# A nanobody on a HutD-family protein, read mutation by mutation

## The starting design and how it sits

The target is a HutD-family protein, and the binder is a nanobody of 115 residues. Both sequences are numbered sequentially along the chain as shown, not by an antibody numbering scheme.

Target sequence: MVTILHLTPSDYQISTWSGGQTTQLFLSPKEGSYQDRTFDFRLSTATVEVETSDFSDLTGFHRILMPLNDSIRLTHQHKEVVLNPFQSYFFDGGDPVSSQGTCQDFNLIYKPSYQGHMSAISPYESATSQSRYQFIYALCPLTLQWETGQSQTLQTHELLVIEQASPLQEMTITFSPLQSGEQPIAIWTVLK

Starting nanobody: QVQLQESGGGLVQPGGSLRLSCAASGSIDMFEFLGWYRQPPGKQREWVATIDAGGTLNYADSVKGRFAISRDNAKNTVYLQMNDLKPEDTAVYYCNADMGSHGSWGQGTQVTVSS

Modelled complex:
Amino acid sequence: MVTILHLTPSDYQISTWSGGQTTQLFLSPKEGSYQDRTFDFRLSTATVEVETSDFSDLTGFHRILMPLNDSIRLTHQHKEVVLNPFQSYFFDGGDPVSSQGTCQDFNLIYKPSYQGHMSAISPYESATSQSRYQFIYALCPLTLQWETGQSQTLQTHELLVIEQASPLQEMTITFSPLQSGEQPIAIWTVLK
Amino acid sequence: QVQLQESGGGLVQPGGSLRLSCAASGSIDMFEFLGWYRQPPGKQREWVATIDAGGTLNYADSVKGRFAISRDNAKNTVYLQMNDLKPEDTAVYYCNADMGSHGSWGQGTQVTVSS
């Protein structure tokens, strides 16, 4: 069975503080809590307004980070990695990682029992996966078209959550922007 | 980068009290969550208490009614008042400042509850 949930900004948990804003887009299970680590996965976006910071110690989780609007420099296990906008980076949540640079980011935190992937989607691109969860975050107004002929429209900053139970089926979705604009048009995140 | 330094740990008898302090090198109101975690001997680090940007307080069940988290933004300091201490509260206590993906941890302060 495939379950599709369409979320809008009014559905998100938004925290505003003097250093920026954090928007929790999705948390599973819904009764879980980030602060006491009682969750399987969390999808979020945030504004980072400090120039230098450490990533939180999330021992027992994996993480994927993607800056959205500015490059950042990571120090991970004594190595430097430069991430440009829309480049994703995987790391173990228990690893000491620090960053330099302010940005907006997209972040997935998940239990190792899942295999995560995150990428930015170009206009008219297709994405194929066989996964338990897919998340599509719209960066502009767009239309999703399934290979089955189904379609769905998302407005800017809306989220589509696609869940399927075993047995997992391969699914292909084509992304079309509703207006000319900047690349990319969506962030596509999967948990296998 | 904000640096955090805990103090106030020590040896105390069961039923006693301690107040932990966590001094920050910068503004603490720039974080979504401020909190305390602890690592008991031979165990993984566990959550104790959190205060969020809106002032909401949350506690682990094992410490509810005995511990109180607070903050003083003017002093950039987070506190943990620990009352009615029990031997199972023995741990290294860590201060944490967190914005979901980024944050800071202190070095820890030892609390030992023993007769």
């Amino acid at each position: 069975m495939v379950t599709i949930l369409h979320l809008t900004p009014s559905d998100y948990q938004i925290s505003t503080w003097s250093g920026g804003q954090t928007t929790q887009l999705f948390l599973s299970p819904k009764e879980g809590s980030y602060q006491d680590r009682t969750f399987d996965f969390r999808l979020s976006t945030a504004t980072v307004e400090v120039e230098t910071s450490d990533f939180s110690d999330l021992t027992g989780f994996h993480r994927i980070l993607m800056p959205l609007n500015d490059s950042i420099r990571l120090t991970h296990q004594h190595k430097e990695v430069v991430l440009n906008p829309f480049q994703s980076y995987f790391f173990d949540g228990g690893d000491p990682v620090s960053s330099q640079g302010t940005c907006q980011d997209f972040n997935l935190i998940y239990k190792p029992s899942y295999q995560g992937h995150m990428s930015a989607i170009s206009p008219y691109e297709s994405a194929t996966s066989q996964s338990r969860y897919q998340f599509i975050y719209a960066l502009c107004p767009l239309t999703l078209q399934w290979e089955t002929g189904q379609s769905q429209t998302l407005q800017t900053h809306e989220l589509l959550v696609i869940e399927q139970a075993s047995p997992l089926q391969e699914m292909t979705i084509t992304f079309s922007p509703l207006q000319s604009g900047e690349q990319p048009i969506a962030i596509w995140t999967v948990l296998k | 980068q904000v640096q955090l330094q805990e103090s106030g740990g020590g040896l105390v008898q069961p039923g006693g009290s301690l107040r932990l302090s966590c001094a920050a090198s910068g503004s603490i109101d720039m974080f979504e969550f401020l909190g305390w975690y602890r690592q008991p001997p031979g165990k993984q680090r566990e959550w104790v208490a959190t205060i969020d940007a809106g002032g909401t307080l949350n506690y682990a069940d094992s410490v509810k009614g005995r511990f109180a988290i607070s903050r003083d933004n003017a002093k950039n300091t987070v506190y943990l008042q620990m009352n009615d201490l029990k031997p199972e509260d023995t741990a290294v206590y860590y201060c944490n400042a967190d914005m979901g993906s980024h944050g800071s941890w202190g070095q820890g302060t030892q609390v030992t509850v023993s007769s």

Nothing here is measured: the structures are computed, and every effect reported rests on how a structure prediction model scores the interface.

The nanobody's three loops and part of its framework all meet the target. In CDR1, the binder's Asp29 and Met30 hydrogen-bond to target Ser18, Glu32 hydrogen-bonds to target Ser15 and Thr22, and Phe33 packs against target Tyr34 and Gln35. In CDR2, Thr50 rests on target Gln35, and Ala53 on target Trp17.

CDR3 makes the densest set of contacts. Asp98 forms a salt bridge with target Arg37 and hydrogen bonds to target Tyr34 and Ser56. Met99 packs on Trp17, while Ser101 and Gly103 pair backbone to backbone with target Ser56 and Asp54. His102 lies against target Ser53, Asp54 and Phe55. From the framework, Arg45 forms a salt bridge with target Asp57, and Trp47 and Trp105 add packing.

Each mutant below is built on the running best, which at first is this starting design.

## The CDR3 loop and its CDR2 neighbours

The first mutant combines G100S, S101G and G103N, three neighbouring changes in CDR3. Its predicted effect is strongly negative, and the running best stays as it is. Before the change, the backbone of Gly100 hydrogen-bonds to target Tyr34. Ser101 pairs with Ser56, reaches Arg63 through its backbone and packs on Asn107, and Gly103 pairs with Asp54. In the mutant, the model cannot place any of the three residues reliably, so their new contacts cannot be read. One possible reason is that glycine, having no side chain, allows backbone shapes that asparagine at 103 does not. The three mutations came together, so the loss cannot be assigned to one.

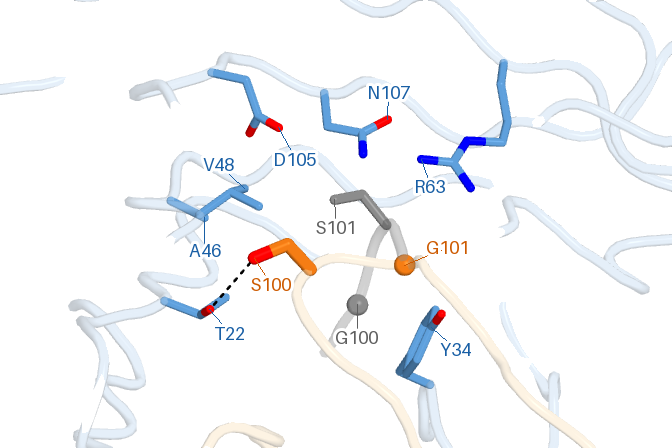
*The mutations S101G and G100S near target residues Tyr34, Arg63 and Asn107, with the old side chains in gray, the new ones in orange and the target's residues in blue. Throughout, dashed lines are the polar contacts of just the one model drawn; the description keeps to bonds found in a majority of the models.*

The next mutant pairs T50G in CDR2 with G103L in CDR3. Predicted binding is greatly reduced, and neither mutation is kept. Thr50 had packed on target Gln35, and Gly103 had its backbone pairing with target Asp54. Again the modelled positions of the new residues are too uncertain to interpret. Leucine is far bulkier than glycine, so it may not fit where the backbone runs close to Asp54, but the loss of Thr50 could matter as much.

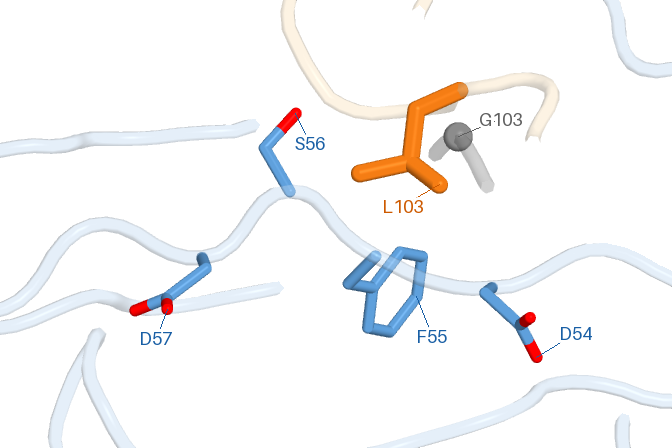
*The mutation G103L beside target residues Asp54, Phe55, Ser56 and Asp57.*

A third mutant carries N96I, M99R and S101T, all in CDR3. It ranks higher than the starting design, a plain predicted gain, and all three mutations are carried forward. Asn96 had no steady contact with the target, and Ile96 makes only a slight one, with Arg37. Arg99 still packs on target Trp17, as Met99 did, and its backbone adds a hydrogen bond to Thr22. Thr101 keeps every contact of Ser101. Elsewhere, the binder's Thr50 gains a hydrogen bond to Gln35, while Met30 no longer packs on Val50 and Glu32 loses its hydrogen bond to Thr22. Arginine's long side chain can plausibly cover a tryptophan much as methionine does, but the gain belongs to the three mutations jointly.

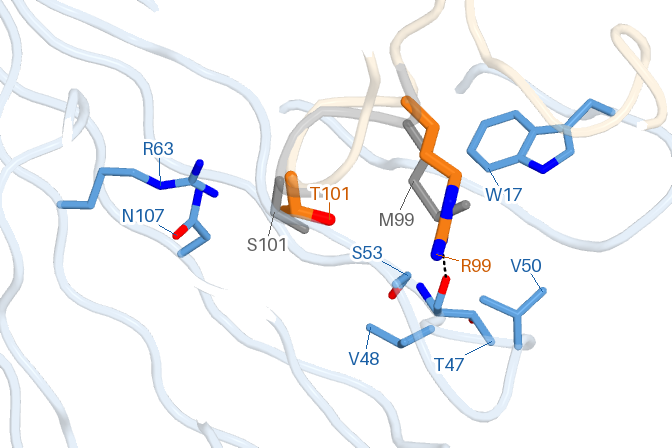
*The mutations S101T and M99R near target residues Trp17, Val50, Arg63 and Asn107.*

N58D in CDR2 is next, joined by R99I and T101W in CDR3. The modelled interaction gets much weaker, and the running best is unchanged. Asn58 had only grazed target Gln35. Arg99 had packed on Trp17 and hydrogen-bonded to Thr22 through its backbone, and Thr101 had held Ser56, Arg63 and Asn107. None of the replacements settles into a dependable position in the model. Tryptophan is much larger than threonine and may be too big for position 101, though the other two mutations could contribute.

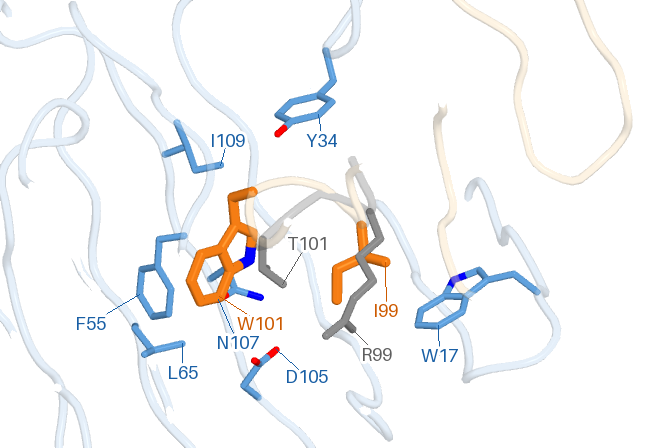
*The mutations T101W and R99I near target residues Trp17, Tyr34, Asp105 and Asn107.*

A single mutation follows in CDR3: D98E. It is computed to be highly favorable, and Glu98 joins the running best. Asp98 had a salt bridge with target Arg37, hydrogen bonds to Tyr34 and Ser56, and packing on Tyr34. Glu98 keeps all of these except the packing. Around it, the binder's Glu32 hydrogen-bonds to Thr22 again, Arg45 shows its salt bridge with Asp57, and Arg99 packs on Val50. In exchange, Asp29 loses two of its hydrogen bonds to Ser18, and Arg99 loses its backbone bond to Thr22. Glutamate has the same charge on a longer side chain, which may suit the distance to Arg37 better. Still, the contacts alone do not account for so large a gain.

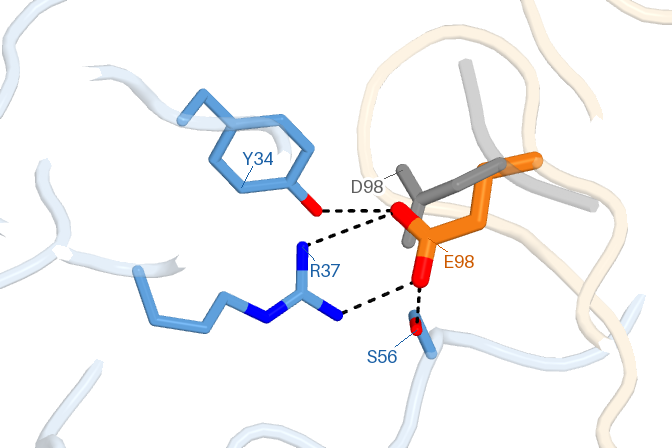
*The mutation D98E beside target residues Tyr34, Arg37 and Ser56.*

H102L tests the next stretch of CDR3. Predicted binding is reduced, and histidine stays. His102 had packed on target Ser53, Asp54 and Phe55 and hydrogen-bonded to Ser99. Leu102 keeps that packing and adds Val48, but the hydrogen bond is gone. Thr101 gains packing on Arg63, while the binder loses Asp29's backbone bond to Ser18, Glu32's bond to Thr22 and Ala53's packing on Trp17. Histidine offers both a flat ring and polar atoms, and leucine offers neither, which probably matters on this partly polar surface.

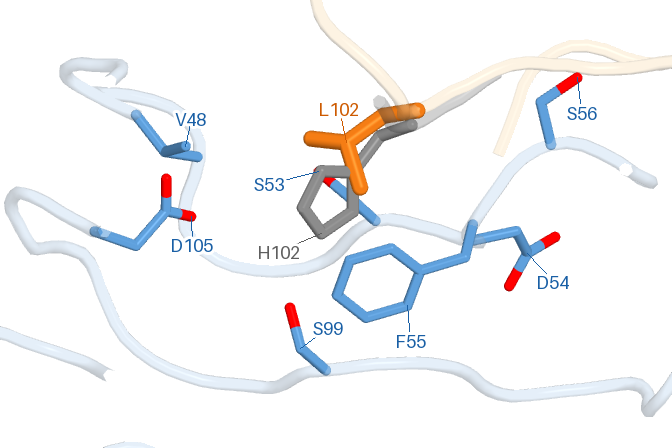
*The mutation H102L near target residues Val48, Asp54, Phe55 and Ser99.*

## Phe33 in CDR1

F33I moves attention to CDR1. The mutant ranks far lower, so Phe33 remains. Both phenylalanine and isoleucine pack on target Tyr34 and Gln35, so the direct contacts look alike. The visible losses are elsewhere: Gln1 leaves Asp54, Glu98 loses its hydrogen bond to Tyr34, and Thr101 stops packing on Asn107. Isoleucine has no aromatic ring to set against Tyr34, a likely part of the explanation.

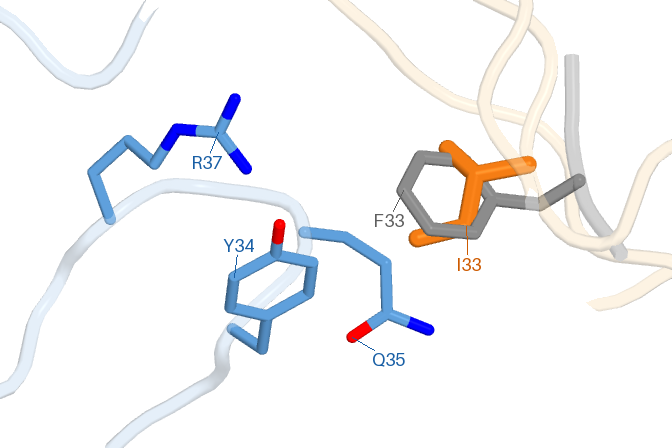
*The mutation F33I beside target residues Tyr34, Gln35 and Arg37.*

## CDR2 and the middle of CDR3

T50P and N58E in CDR2 are combined with T101D in CDR3. The predicted effect is strongly negative, and nothing is carried forward. Thr50 had both packed on and hydrogen-bonded to target Gln35, and Asn58 had touched the same residue lightly. Thr101 had paired with Ser56, bonded to Arg63 through its backbone and to Asn107 through its side chain, and packed on Asn107 and Ile109. The mutant's model leaves all three new residues without a trustworthy placement. Proline lacks threonine's hydroxyl group, so it cannot replace the side-chain bond to Gln35. That may be one cause among several.

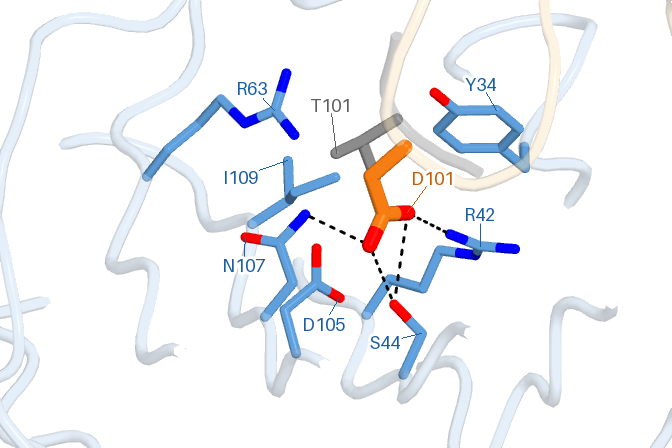
*The mutation T101D near target residues Arg63, Asp105, Asn107 and Ile109.*

Position 102 returns with H102N. This mutant, too, is computed to be unfavorable, by a plain margin, and His102 is retained. Asn102 still packs on target Ser53, Asp54 and Phe55, but its hydrogen bond goes to Ser53 instead of Ser99. Thr101 also gains packing on Arg63. Asparagine is polar but has no ring, so the ring may be part of what histidine contributes here.

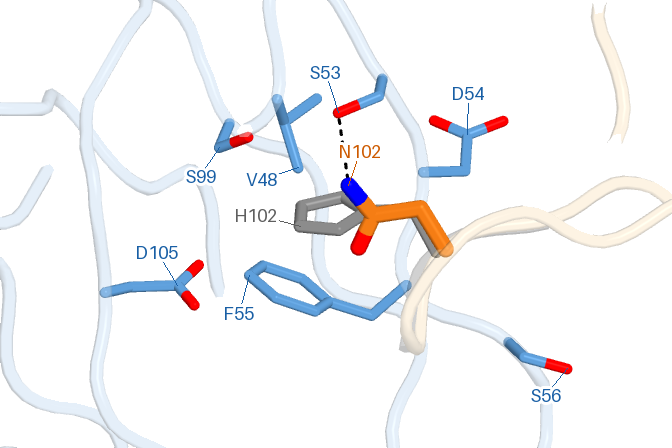
*The mutation H102N near target residues Ser53, Asp54, Phe55 and Ser99.*

L34V in CDR1 and G100A in CDR3 come as a pair. Predicted binding is improved, plainly though not dramatically, and both mutations enter the running best. Neither Leu34 nor Val34 has a steady contact with the target. Gly100 had lightly touched Trp17, Thr22, Tyr34 and Ala46. Ala100 touches Trp17, Thr22 and Ala46 just as lightly and reaches Thr47 and Val48 instead of Tyr34. Glu98 and Thr101 now both pack on Tyr34, although Thr101 gives up its backbone bond to Arg63 and its packing on Asn107. Alanine's small nonpolar methyl group may suit this spot, but the pair was never separated.

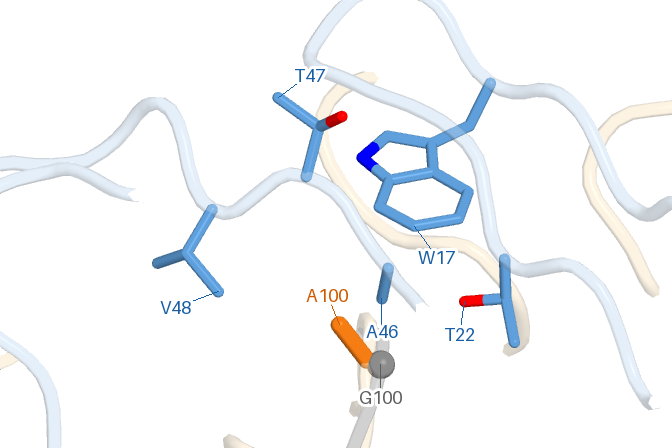
*The mutation G100A near target residues Trp17, Thr22, Ala46, Thr47 and Val48.*

## CDR1 and its neighbours

M30F and F33A in CDR1 are joined by N58T in CDR2. The modelled interaction becomes far weaker, and the running best holds. Met30 had packed on target Ser18, Phe33 on Tyr34 and Gln35, and Asn58 had brushed Gln35. In the mutant, the new side chains have no reliable location. Alanine is too small to replace the surface of phenylalanine. F33I was costly on its own, so F33A is a reasonable suspect, but this mutant does not isolate it.

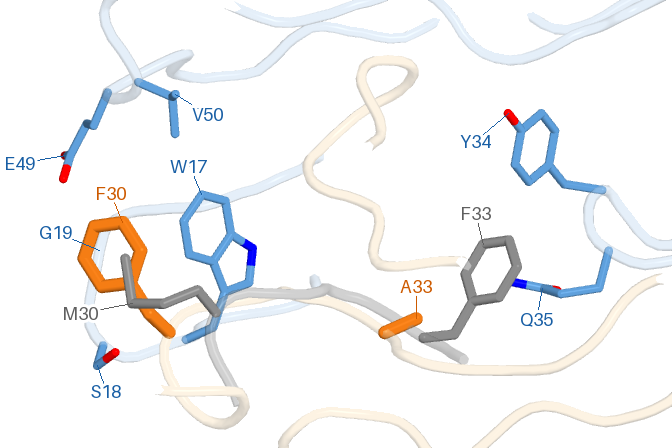
*The mutations M30F and F33A near target residues Ser18, Tyr34, Gln35 and Val50.*

F33V then changes position 33 alone. It ranks far lower than the running best and is dropped. Val33 still packs on target Gln35 but no longer on Tyr34. The binder's Tyr37 also stops packing on the target's Arg37, Thr50 loses its hydrogen bond to Gln35, and His102 leaves Val48. The one gain is a backbone bond from Thr101 to Ser56. Valine is smaller than phenylalanine and not aromatic, which fits the lost contact with Tyr34.

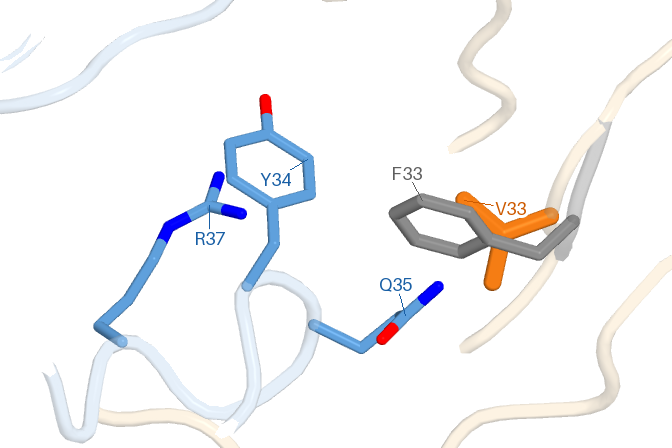
*The mutation F33V beside target residues Tyr34, Gln35 and Arg37.*

## The CDR3 core and its framework edge

D52T in CDR2 is combined with A100S and T101K in CDR3. Predicted binding falls sharply, and all three mutations are set aside. Position 52 grazes target Gln35 before and after. Ser100 packs on Trp17, where Ala100 made only light touches. Lys101 keeps the backbone pairing with Ser56, packs on Arg63, Asn107 and Ile109, and forms a salt bridge with Asp105. It gives up Thr101's packing on Tyr34 and its side-chain bond to Arg63. His102 also loses Val48, and Trp105 loses its bond to Ser56. Lysine and the target's Arg63 are both positive, so repulsion may offset the new salt bridge. The mutant shows that added contacts need not mean a better predicted interface.

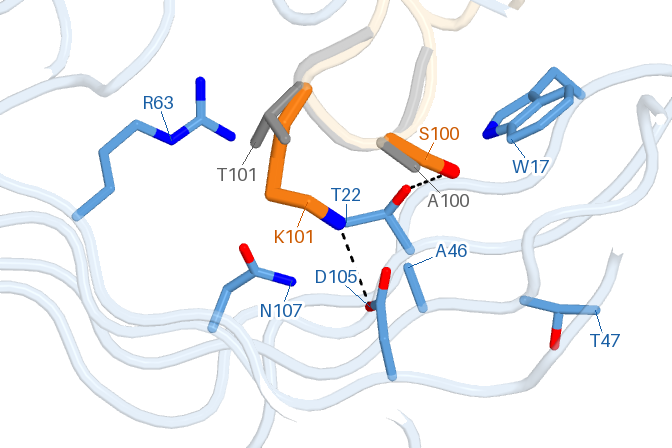
*The mutations T101K and A100S near target residues Trp17, Arg63, Asp105 and Asn107.*

I96A tests position 96 by itself. The predicted effect is negative, a plain loss, and isoleucine stays. Ile96 had touched target Arg37 and Ser56 only lightly, and Ala96 has no steady contact at all. The binder's Tyr37 also stops packing on the target's Arg37. The larger nonpolar side chain probably helps to fill this edge of the interface.

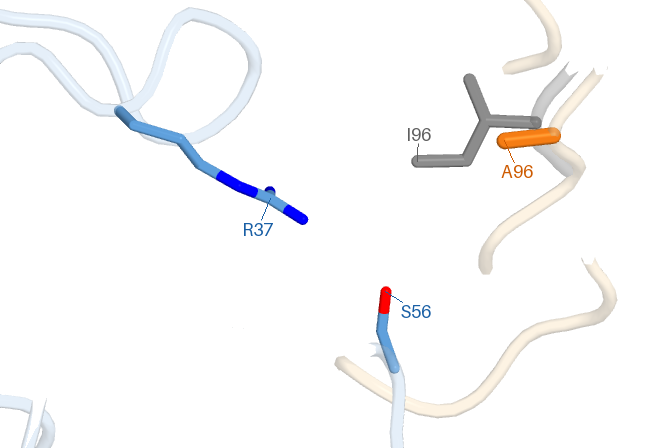
*The mutation I96A beside target residues Arg37 and Ser56.*

F33L in CDR1 is paired with I96Y in CDR3. This mutant ranks far lower, and neither mutation is kept. Phe33 had packed on target Tyr34 and Gln35, and Ile96 had lightly touched Arg37 and Ser56. The model finds no dependable arrangement for either replacement. Leucine, like the isoleucine and valine tried earlier, has no aromatic ring, though tyrosine at 96 may share the blame.

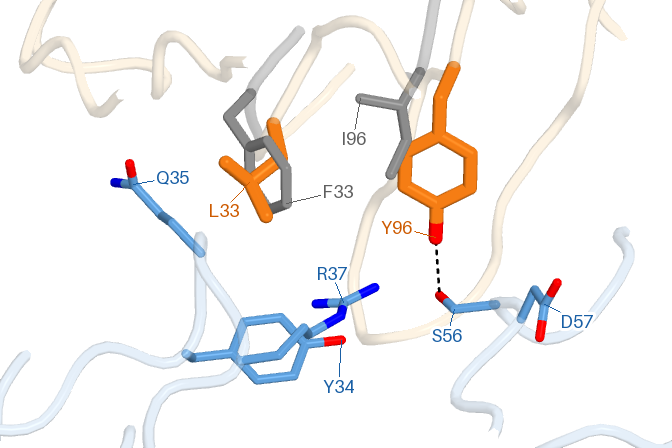
*The mutations F33L and I96Y near target residues Tyr34, Gln35, Arg37 and Ser56.*

## The final interface and what this target wants

The overall best is the mutant that added L34V and G100A. It differs from the starting design by L34V, N96I, D98E, M99R, G100A and S101T, and is predicted to be far better.

Final nanobody: QVQLQESGGGLVQPGGSLRLSCAASGSIDMFEFVGWYRQPPGKQREWVATIDAGGTLNYADSVKGRFAISRDNAKNTVYLQMNDLKPEDTAVYYCIAERATHGSWGQGTQVTVSS

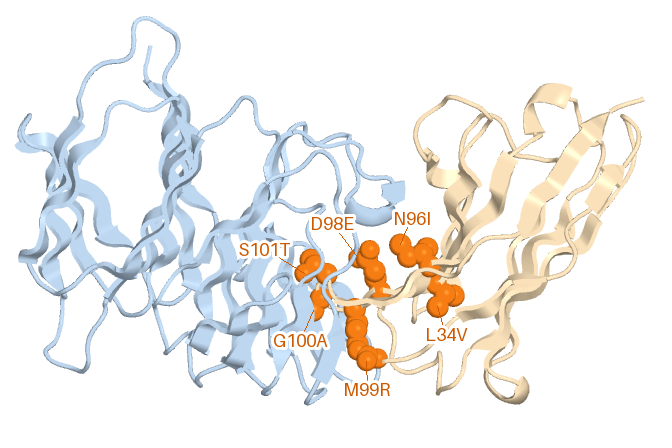
*The whole final complex, with the target in pale blue, the binder in pale orange and the side chains that differ from the start as orange spheres.*

The predictions favor a binder that places a negative charge opposite target Arg37, with enough length to keep the hydrogen bonds to Tyr34 and Ser56. Glutamate at 98 is the clearest gain, since it was tested alone. They also favor phenylalanine at 33, against Tyr34 and Gln35. Isoleucine and valine there are each costly on their own, and the mutants containing alanine or leucine also do badly.

At 102, histidine is preferred to leucine or asparagine. Its bond to Ser99 is absent from the final interface, so its packing on Val48, Ser53, Asp54 and Phe55 may matter more. At 96, isoleucine is better than alanine.

Other lessons are less certain because the mutations came in groups. Threonine at 101 and arginine at 99, packed on Trp17, belong to a favorable set. Glycine, tryptophan, aspartate and lysine at 101 appear only in poor ones, as does isoleucine at 99. Alanine at 100 arrived with a gain, while serine there appeared twice in losing mutants. It seems prudent to leave Gly103 without a side chain and to keep Thr50, which bonds to Gln35. The changes at 30, 52 and 58 were never separated from others, so their own effects remain open.

Overall, the predictions favor keeping the charged, aromatic and backbone contacts in place and making small changes around them. They advise against bulky or charged replacements in the middle of CDR3, and against judging a mutation by its number of new contacts alone.